Designing a minibinder against a bacterial OGFr-domain protein

The target was an opioid growth factor receptor (OGFr) conserved domain-containing protein from Gammaproteobacteria.

Target sequence: MNIYLFLKGLEPDDKGRFIYDIWNFSDTEIECNHDFIQRLFPLNEPNSLSLNKFYIEDPAIIEQIRIDPTIAKNFITSKNFYLAFLSRNEGWQYRYNHNQLRITRIIKSLLLLVSREEAESFHQQVISLINPNSSIPAKAHDYWNHALGNEPASRAS

Starting binder, 69 residues: MTVKEFRKLLNPKDYDLESEQDARDFIKAYAKKHGFDDYGEEGLEYFVDFFREKTGINVTLEDFKEFLQ

Structure prediction before any mutation:
């Protein structure tokens, strides 16, 4: 797939889906499909455990993405799409839930490809959705804050 | 816990694993099934906590790091 053209809405992903096809996912598809989040919110590094290796390798493509105002708008649409899912469904707020890690990814991807302002805005909107009776582990909050870059400068990357 | 001990705990009728390698492959498949397959060490740590809660098997992060090497 061409990640730049996909994010621009001009070509499908490697599964044959345009970005706007993903924006039309049902809540069941959002919950149960495990390959769309990496396409909507890509990162620039594989994880060290290599369970999934989809990432943007070329820094020039990252820069192309960062300066494209159409892609920036599409990231905001993707962000609002996922926030709407979280608003409609409370289940992610209880115990250890994979959506809590998707939130971490979205923060990291928005920082990388859009701006700190958008990543912070997303995090604040997630916090505003949390019910008083939620059971989100403190560890999830730690991951979200770490993704925002709130760590001391003395820690290695 | 050793991967051999872990494999025996995974051998209920739902998880008939023949080898230590099958047990290692199971961890990867289970992570993928539940959406924990792409979040690095933080994600593995979270997956361990999820796995303990769902299965009752008392694995540690260090166990899974060893099993996945």
């Amino acid at each position: 797939m061409n990640i730049y053209l996909f994010l621009k809405g001009l070509e499908p992903d490697d599964k044959g889906r345009f970005i706007y096809d993903i924006w039309n996912f049902s809540d069941t598809e959002i919950e149960c499909n495990h390959d769309f989040i990496q396409r909507l919110f890509p990162l620039n590094e594989p994880n060290s455990l290599s369970l999934n290796k989809f990432y943007i390798e070329d820094p020039a493509i990252i820069e192309q993405i960062r300066i494209d105002p159409t892609i920036a708008k599409n990231f905001i649409t993707s962000k609002n799409f996922y926030l709407a899912f979280l608003s409609r469904n409370e289940g992610w707020q209880y115990r250890y839930n994979h959506n809590q890690l998707r939130i971490t990814r979205i923060i990291k991807s928005l920082l990388l490809l859009v701006s700190r302002e958008e990543a912070e805005s997303f995090h604040q909107q997630v916090i505003s959705l949390i019910n008083p009776n939620s059971s989100i582990p403190a560890k999830a909050h730690d991951y979200w804050n770490h993704a925002l870059g709130n760590e001391p400068a003395s820690r290695a990357s | 816990m050793t991967v051999k001990e872990f494999r025996k705990l995974l051998n209920p009728k739902d998880y008939d694993l023949e080898s230590e390698q099958d047990a290692r492959d199971f961890i990867k498949a289970y992570a993928k099934k539940h959406g924990f397959d792409d979040y690095g060490e933080e994600g593995l740590e979270y997956f361990v906590d999820f796995f303990r809660e769902k299965t009752g098997i008392n694995v540690t992060l260090e166990d899974f790091k060893e099993f996945l090497q």

The target's site centred on a helix bearing His98, Gln100, Leu101, Arg102, Thr104 and Arg105. Around it lay the loops Asn47–Ser50 and Tyr94–Asn97, and helices carrying Gln38, Lys139 and Tyr143. The binder faced it mainly with its third helix and the preceding loop.

All structures and binding outcomes here were predictions, with no measurements behind them. Each variant was made from, and compared with, the best design so far, called the baseline.

1. The first variant combined Y39K, E45Y and F50L. In the binder's loop, Tyr39 had rested against target Leu101, Arg102 and Arg105; in helix 3, Glu45 had paired with target Lys139 and Phe50 had touched target Tyr96. The set was worth a look because it greatly impaired predicted binding. No reliable pose emerged, and lost packing or the lost salt bridge could have been responsible.

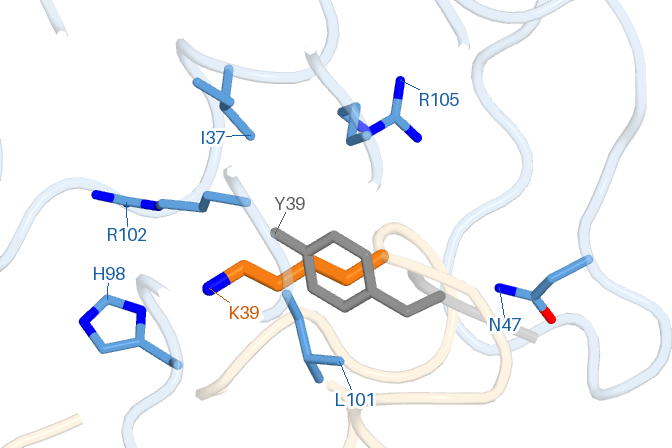
Y39K laid onto the earlier pose near target Leu101, Arg102 and Arg105, with the old side chain gray, the new one orange and target residues blue. Dashes in these pictures mark polar contacts in a single prediction; the description keeps to bonds found in a majority of the models.

2. Consider E41D, E42L and E45D in helix 3. Binder Glu41 had grazed target Ser48, while Glu42 and Glu45 had formed salt bridges to target Lys108 and Lys139, respectively. Relative to the baseline, predicted affinity was lowered. The binder could not be placed with confidence, perhaps because leucine lacks a polar group and aspartate has less reach.

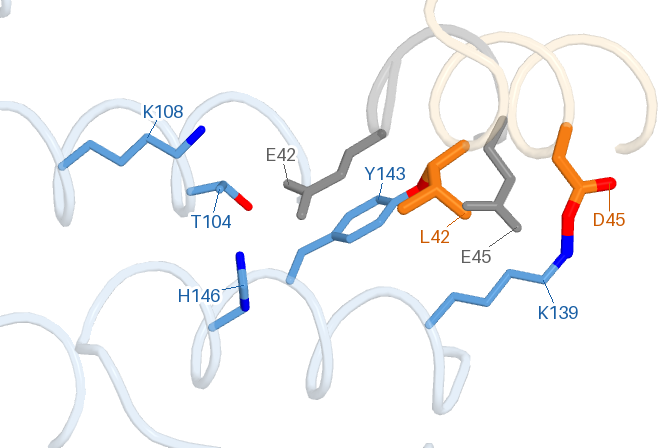
E42L and E45D with target Lys108, Lys139 and Tyr143.

3. Next came L9A, F36Y and E42Q. Binder Leu9, in helix 1, had made no lasting contact, loop Phe36 had lain against target His98 and Leu101, and Glu42 had engaged target Lys108, Tyr143 and His146. Our model suggested that the mutations enhanced recognition, and this variant became the baseline. Tyr36 kept the ring's packing, while Gln42 gave up the salt bridge, hydrogen-bonded to target Thr104 and packed against Leu101 and Tyr143. A neutral amide may have suited this partly nonpolar spot, although no mutation was tested alone.

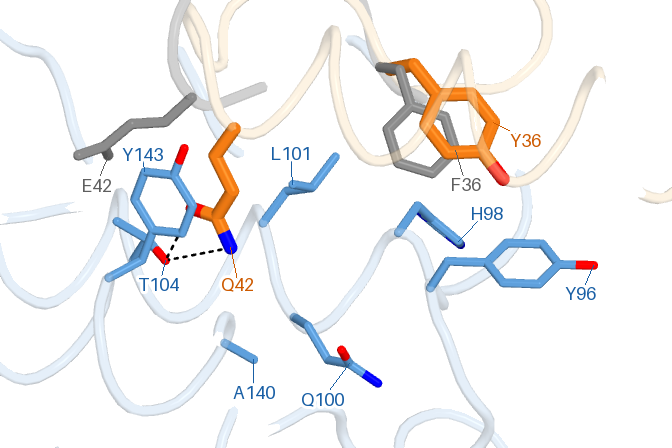
E42Q and F36Y with target His98, Leu101, Thr104 and Tyr143.

4. G40E altered a loop glycine whose backbone had hydrogen-bonded to that of target Asn47. If it was made, the binder was predicted to bind far worse. No dependable pose was found. The loop probably needed glycine's small size or unusual backbone angles.

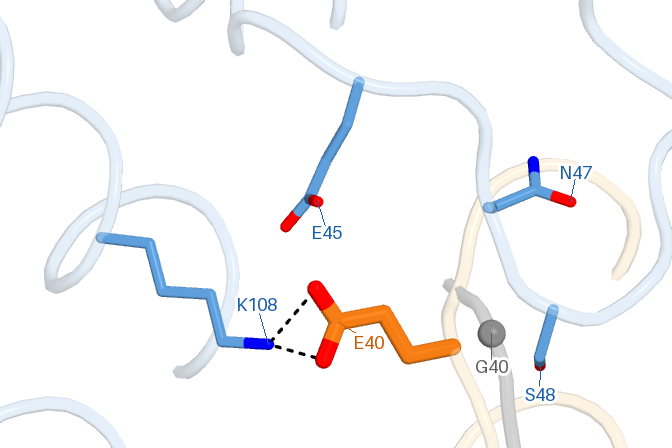
G40E with target Asn47, Ser48 and Lys108.

5. Y36R, Q42V and G43A surrounded target Leu101, which binder Tyr36 and Gln42 had pressed against and Gly43 had just reached. Should all three be made, recognition was expected to deteriorate sharply. The pose was uncertain, and the missing ring, the lost bond to target Thr104 and crowding by the added methyl were all plausible causes.

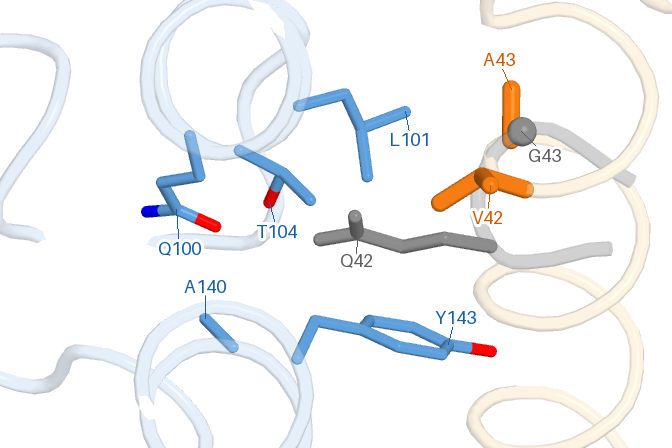
Q42V and G43A with target Leu101, Thr104 and Tyr143.

6. Y36F, D38L, Y39R and G40E rewrote the loop. Binder Asp38 had hydrogen-bonded to target Gln38 and Ser48, both tyrosines had touched target Leu101, and the backbone at positions 38–40 had bonded to target Asn47. This combination merited attention because it severely impaired modelled binding, leaving no credible pose. G40E had been damaging alone, so little could be inferred about the others.

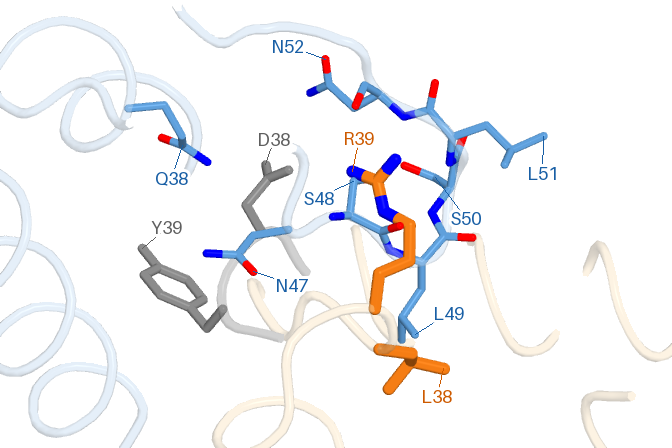
Y39R and D38L laid onto the earlier pose, with target Gln38, Asn47 and Ser48.

7. Consider H34N, D38W, Y39T and F50L. Binder His34, in helix 2, had brushed the target's own His34; Asp38 and Tyr39 had held the loop against target Gln38, Asn47 and Arg105; Phe50 no longer had a steady partner. Computed affinity fell far below the baseline's. The binder shifted, putting Trp38 on target His98 and Leu101, Thr39 on target Leu49 and Leu51, and Leu50 on target Tyr96. These new contacts apparently could not replace the original arrangement.

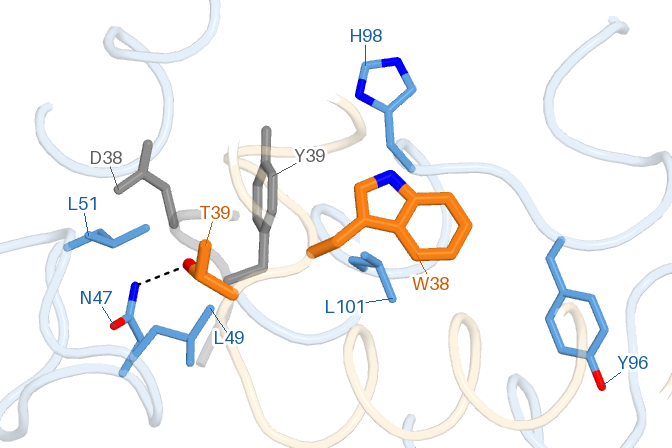
Y39T and D38W, with the old binder laid onto the new pose, near target Leu49, Leu51, His98 and Leu101.

8. Y39N, L44F and E45D changed the binder's tyrosine on the central target helix, a leucine grazing target Leu49, and the glutamate paired with target Lys139. The model suggested that they greatly hindered recognition. In a shifted pose, Asp45 kept the salt bridge and Phe44 leaned on target Leu49, but Asn39 retained only target Leu101. Loss of the ring was a likely, though unisolated, cause.

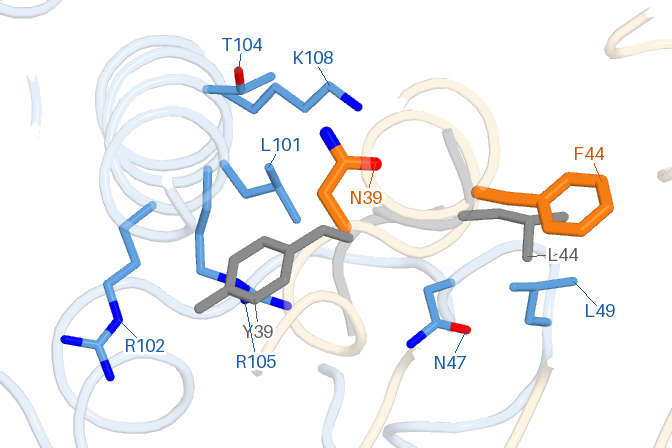
Y39N and L44F with target Leu49, Leu101, Arg102 and Arg105.

9. D49E lengthened a helix 3 residue that had lain against target Tyr96. With this mutation, the binder was predicted to bind better, and it became the baseline. Glu49 kept the same partner. Elsewhere, binder Tyr36 gained hydrogen bonds to the backbone of target Tyr96 and His98, and the binder's Lys33 backbone bonded to target His34, while Asp37 and Lys28 lost their contacts with target Ser48 and Leu49. The extra methylene may have let the interface settle more favorably.

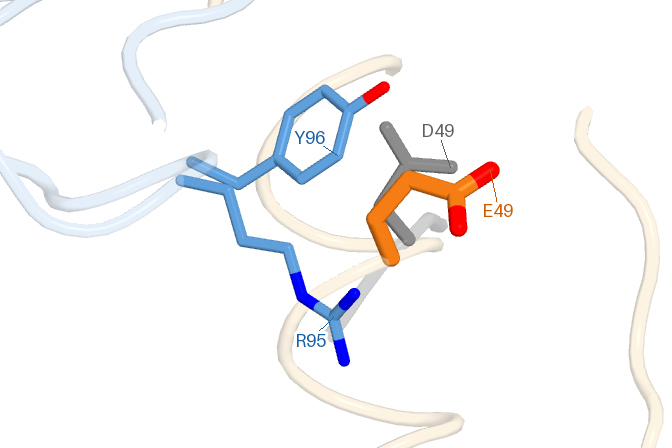
D49E with target Arg95 and Tyr96.

10. Y46I replaced a helix 3 tyrosine that had nestled among target Tyr96, Asn97, Gln100 and Leu101, hydrogen-bonding to Gln100. Should it be made, recognition was expected to deteriorate greatly. No trustworthy pose remained, presumably because isoleucine supplied neither the broad ring nor the hydroxyl.

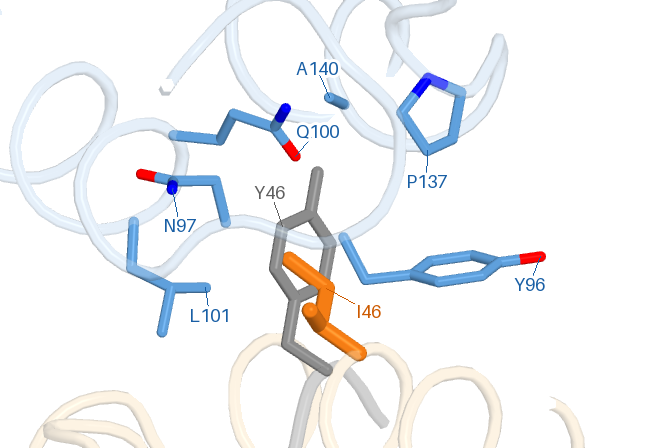
Y46I with target Tyr96, Asn97, Gln100 and Leu101.

11. Y36A trimmed the loop tyrosine that had bonded to the target backbone and covered target His98 and Leu101. It deserved a look because it strongly impaired predicted binding. Ala36 still touched both residues, but the hydrogen bonds vanished, the pose moved, and binder Tyr39 lost target Leu101 and Arg102. Tyr36 thus seemed to position the whole loop.

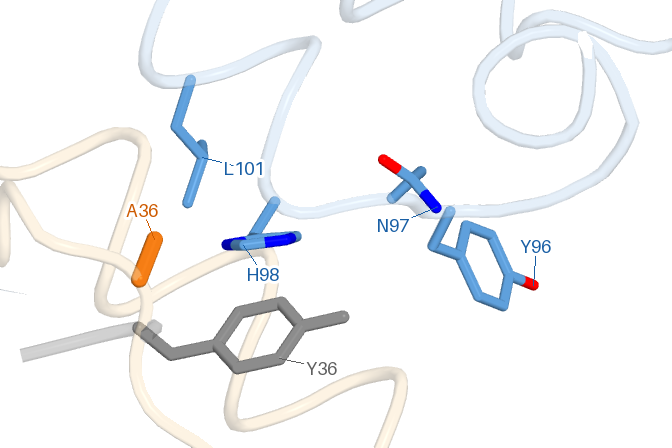
Y36A with target Tyr96, His98 and Leu101.

12. Consider Y36V, which put a branched aliphatic group in place of that same ring on target His98 and Leu101. Relative to the baseline, predicted affinity was much lower, with no clear pose. Hydrophobicity alone appeared insufficient without an aromatic ring's reach and flat face.

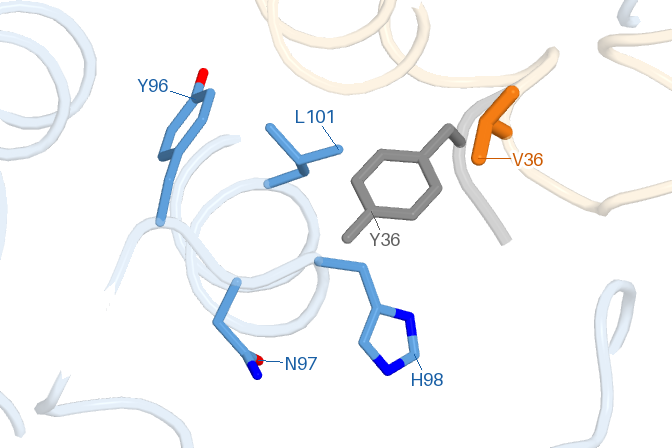
Y36V with target Tyr96, His98 and Leu101.

13. K8E, D14G, D37A and F50W came together. Binder Lys8 in helix 1, Asp14 in the following loop and Phe50 had lacked steady contacts, while loop Asp37 had skimmed target Leu49 and Ser50. Our model suggested that the set enhanced recognition, and it was carried forward. Ala37 lightly touched target Asn47 and Leu49, Trp50 brushed target Tyr96, and binder Gln42 added packing against target Thr104. These small changes did not clearly explain the gain.

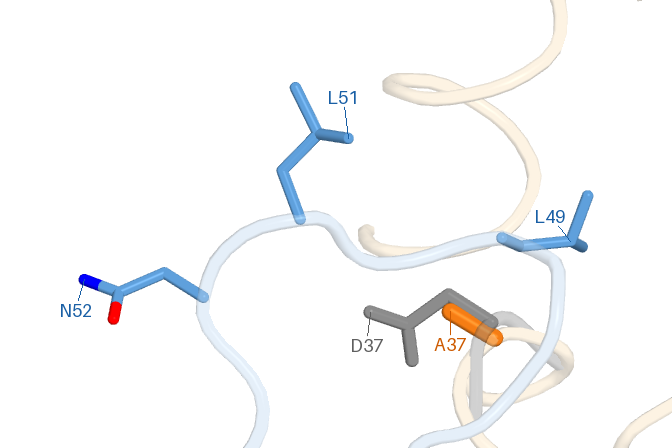
D37A with target Leu49, Leu51 and Asn52.

14. A31R, D38N, Y39H and Q42F followed. Binder Ala31, in helix 2, had grazed target Leu49; Asp38 and Gln42 had hydrogen-bonded to target Gln38 and Thr104; Tyr39 had lain along the central helix. If all four were made, binding was predicted to be far worse. Arg31 and Asn38 found target backbone partners, but both earlier bonds disappeared and His39 lacked the contact with target Arg105. The losses probably outweighed the gains.

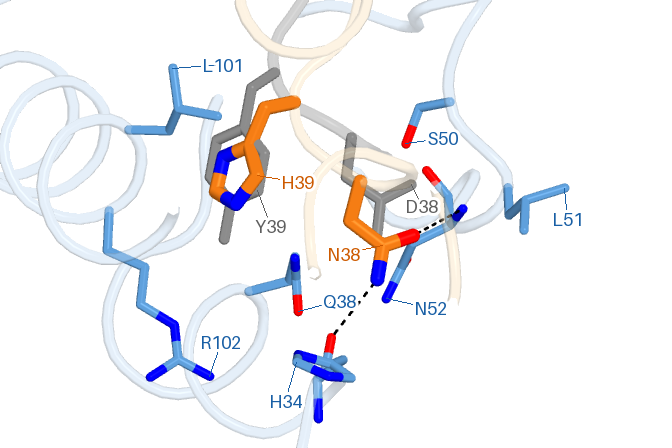
D38N and Y39H with target His34, Gln38, Asn52, Leu101 and Arg102.

15. E41A, Q42K and E49Y lay in helix 3. Binder Glu41 had skimmed target Ser48 and Tyr143, Gln42 had bonded to target Thr104, and Glu49 had touched target Tyr96. Should these be made, recognition was expected to deteriorate severely. No convincing pose resulted. Removing two acids and adding a lysine may have been unfavorable against a site rich in basic residues.

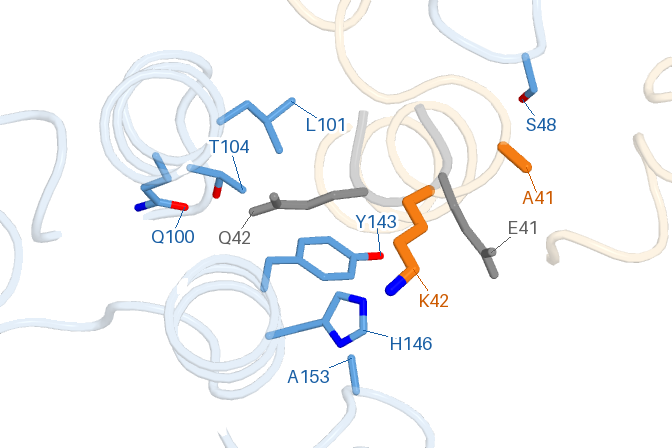
Q42K and E41A with target Ser48, Leu101, Thr104 and Tyr143.

16. D38Y replaced the loop aspartate that had hydrogen-bonded to target Gln38. It was worth examining because it greatly impaired predicted binding. Tyr38 packed against Gln38 and made a backbone hydrogen bond with target Asn47, but the bond to Gln38 was gone. A small acidic side chain seemed to fit this polar spot better.

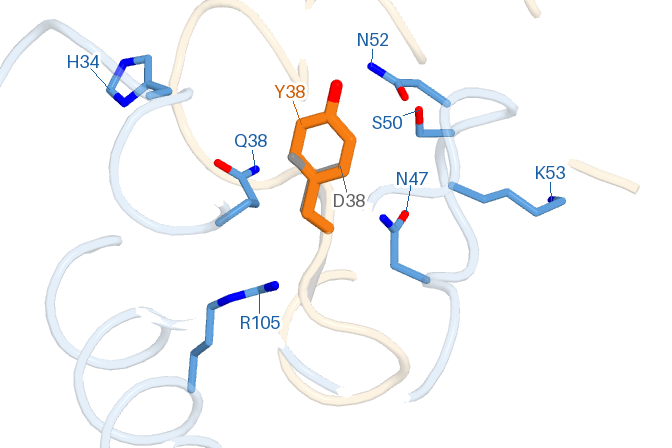
D38Y with target Gln38, Asn47 and Arg105.

The best design was variant 13, carrying K8E, L9A, D14G, F36Y, D37A, E42Q, D49E and F50W. It was predicted to bind far better than the starting binder, with a confidently modelled interface.

Final sequence: MTVKEFREALNPKGYDLESEQDARDFIKAYAKKHGYADYGEQGLEYFVEWFREKTGINVTLEDFKEFLQ

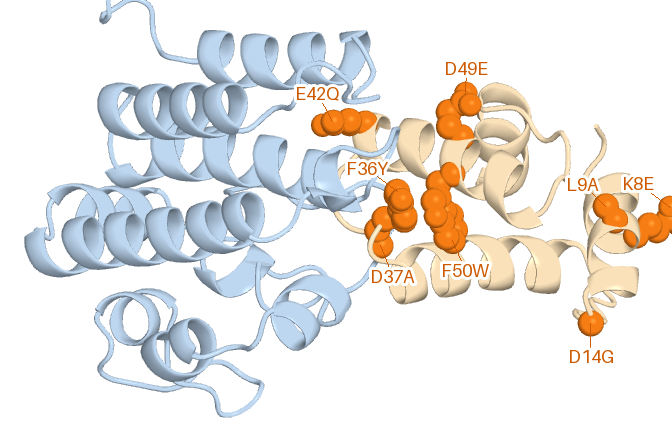
The final complex, with the target pale blue, the binder pale orange and side chains that differ from the start as orange spheres.

The predictions favored three binder tyrosines around target Leu101: Tyr36 reaching His98 and the nearby backbone, Tyr39 lying against Arg102 and Arg105, and Tyr46 bonding to Gln100. Single mutations supported Tyr36 and Tyr46, whereas the case for Tyr39 rested on combinations. In the binder's loop, they also favored glycine at 40 and aspartate at 38, facing target Gln38.

Along helix 3, the preferred design offered a neutral amide at 42 to target Thr104, and glutamates at 45, 49 and 53 to target Lys139, Tyr96 and Arg95, though only position 49 was tested alone. The predictions disfavored aliphatic replacements at 36 and 46, added bulk at 38 or 40 and, less certainly, new positive charge facing this basic site.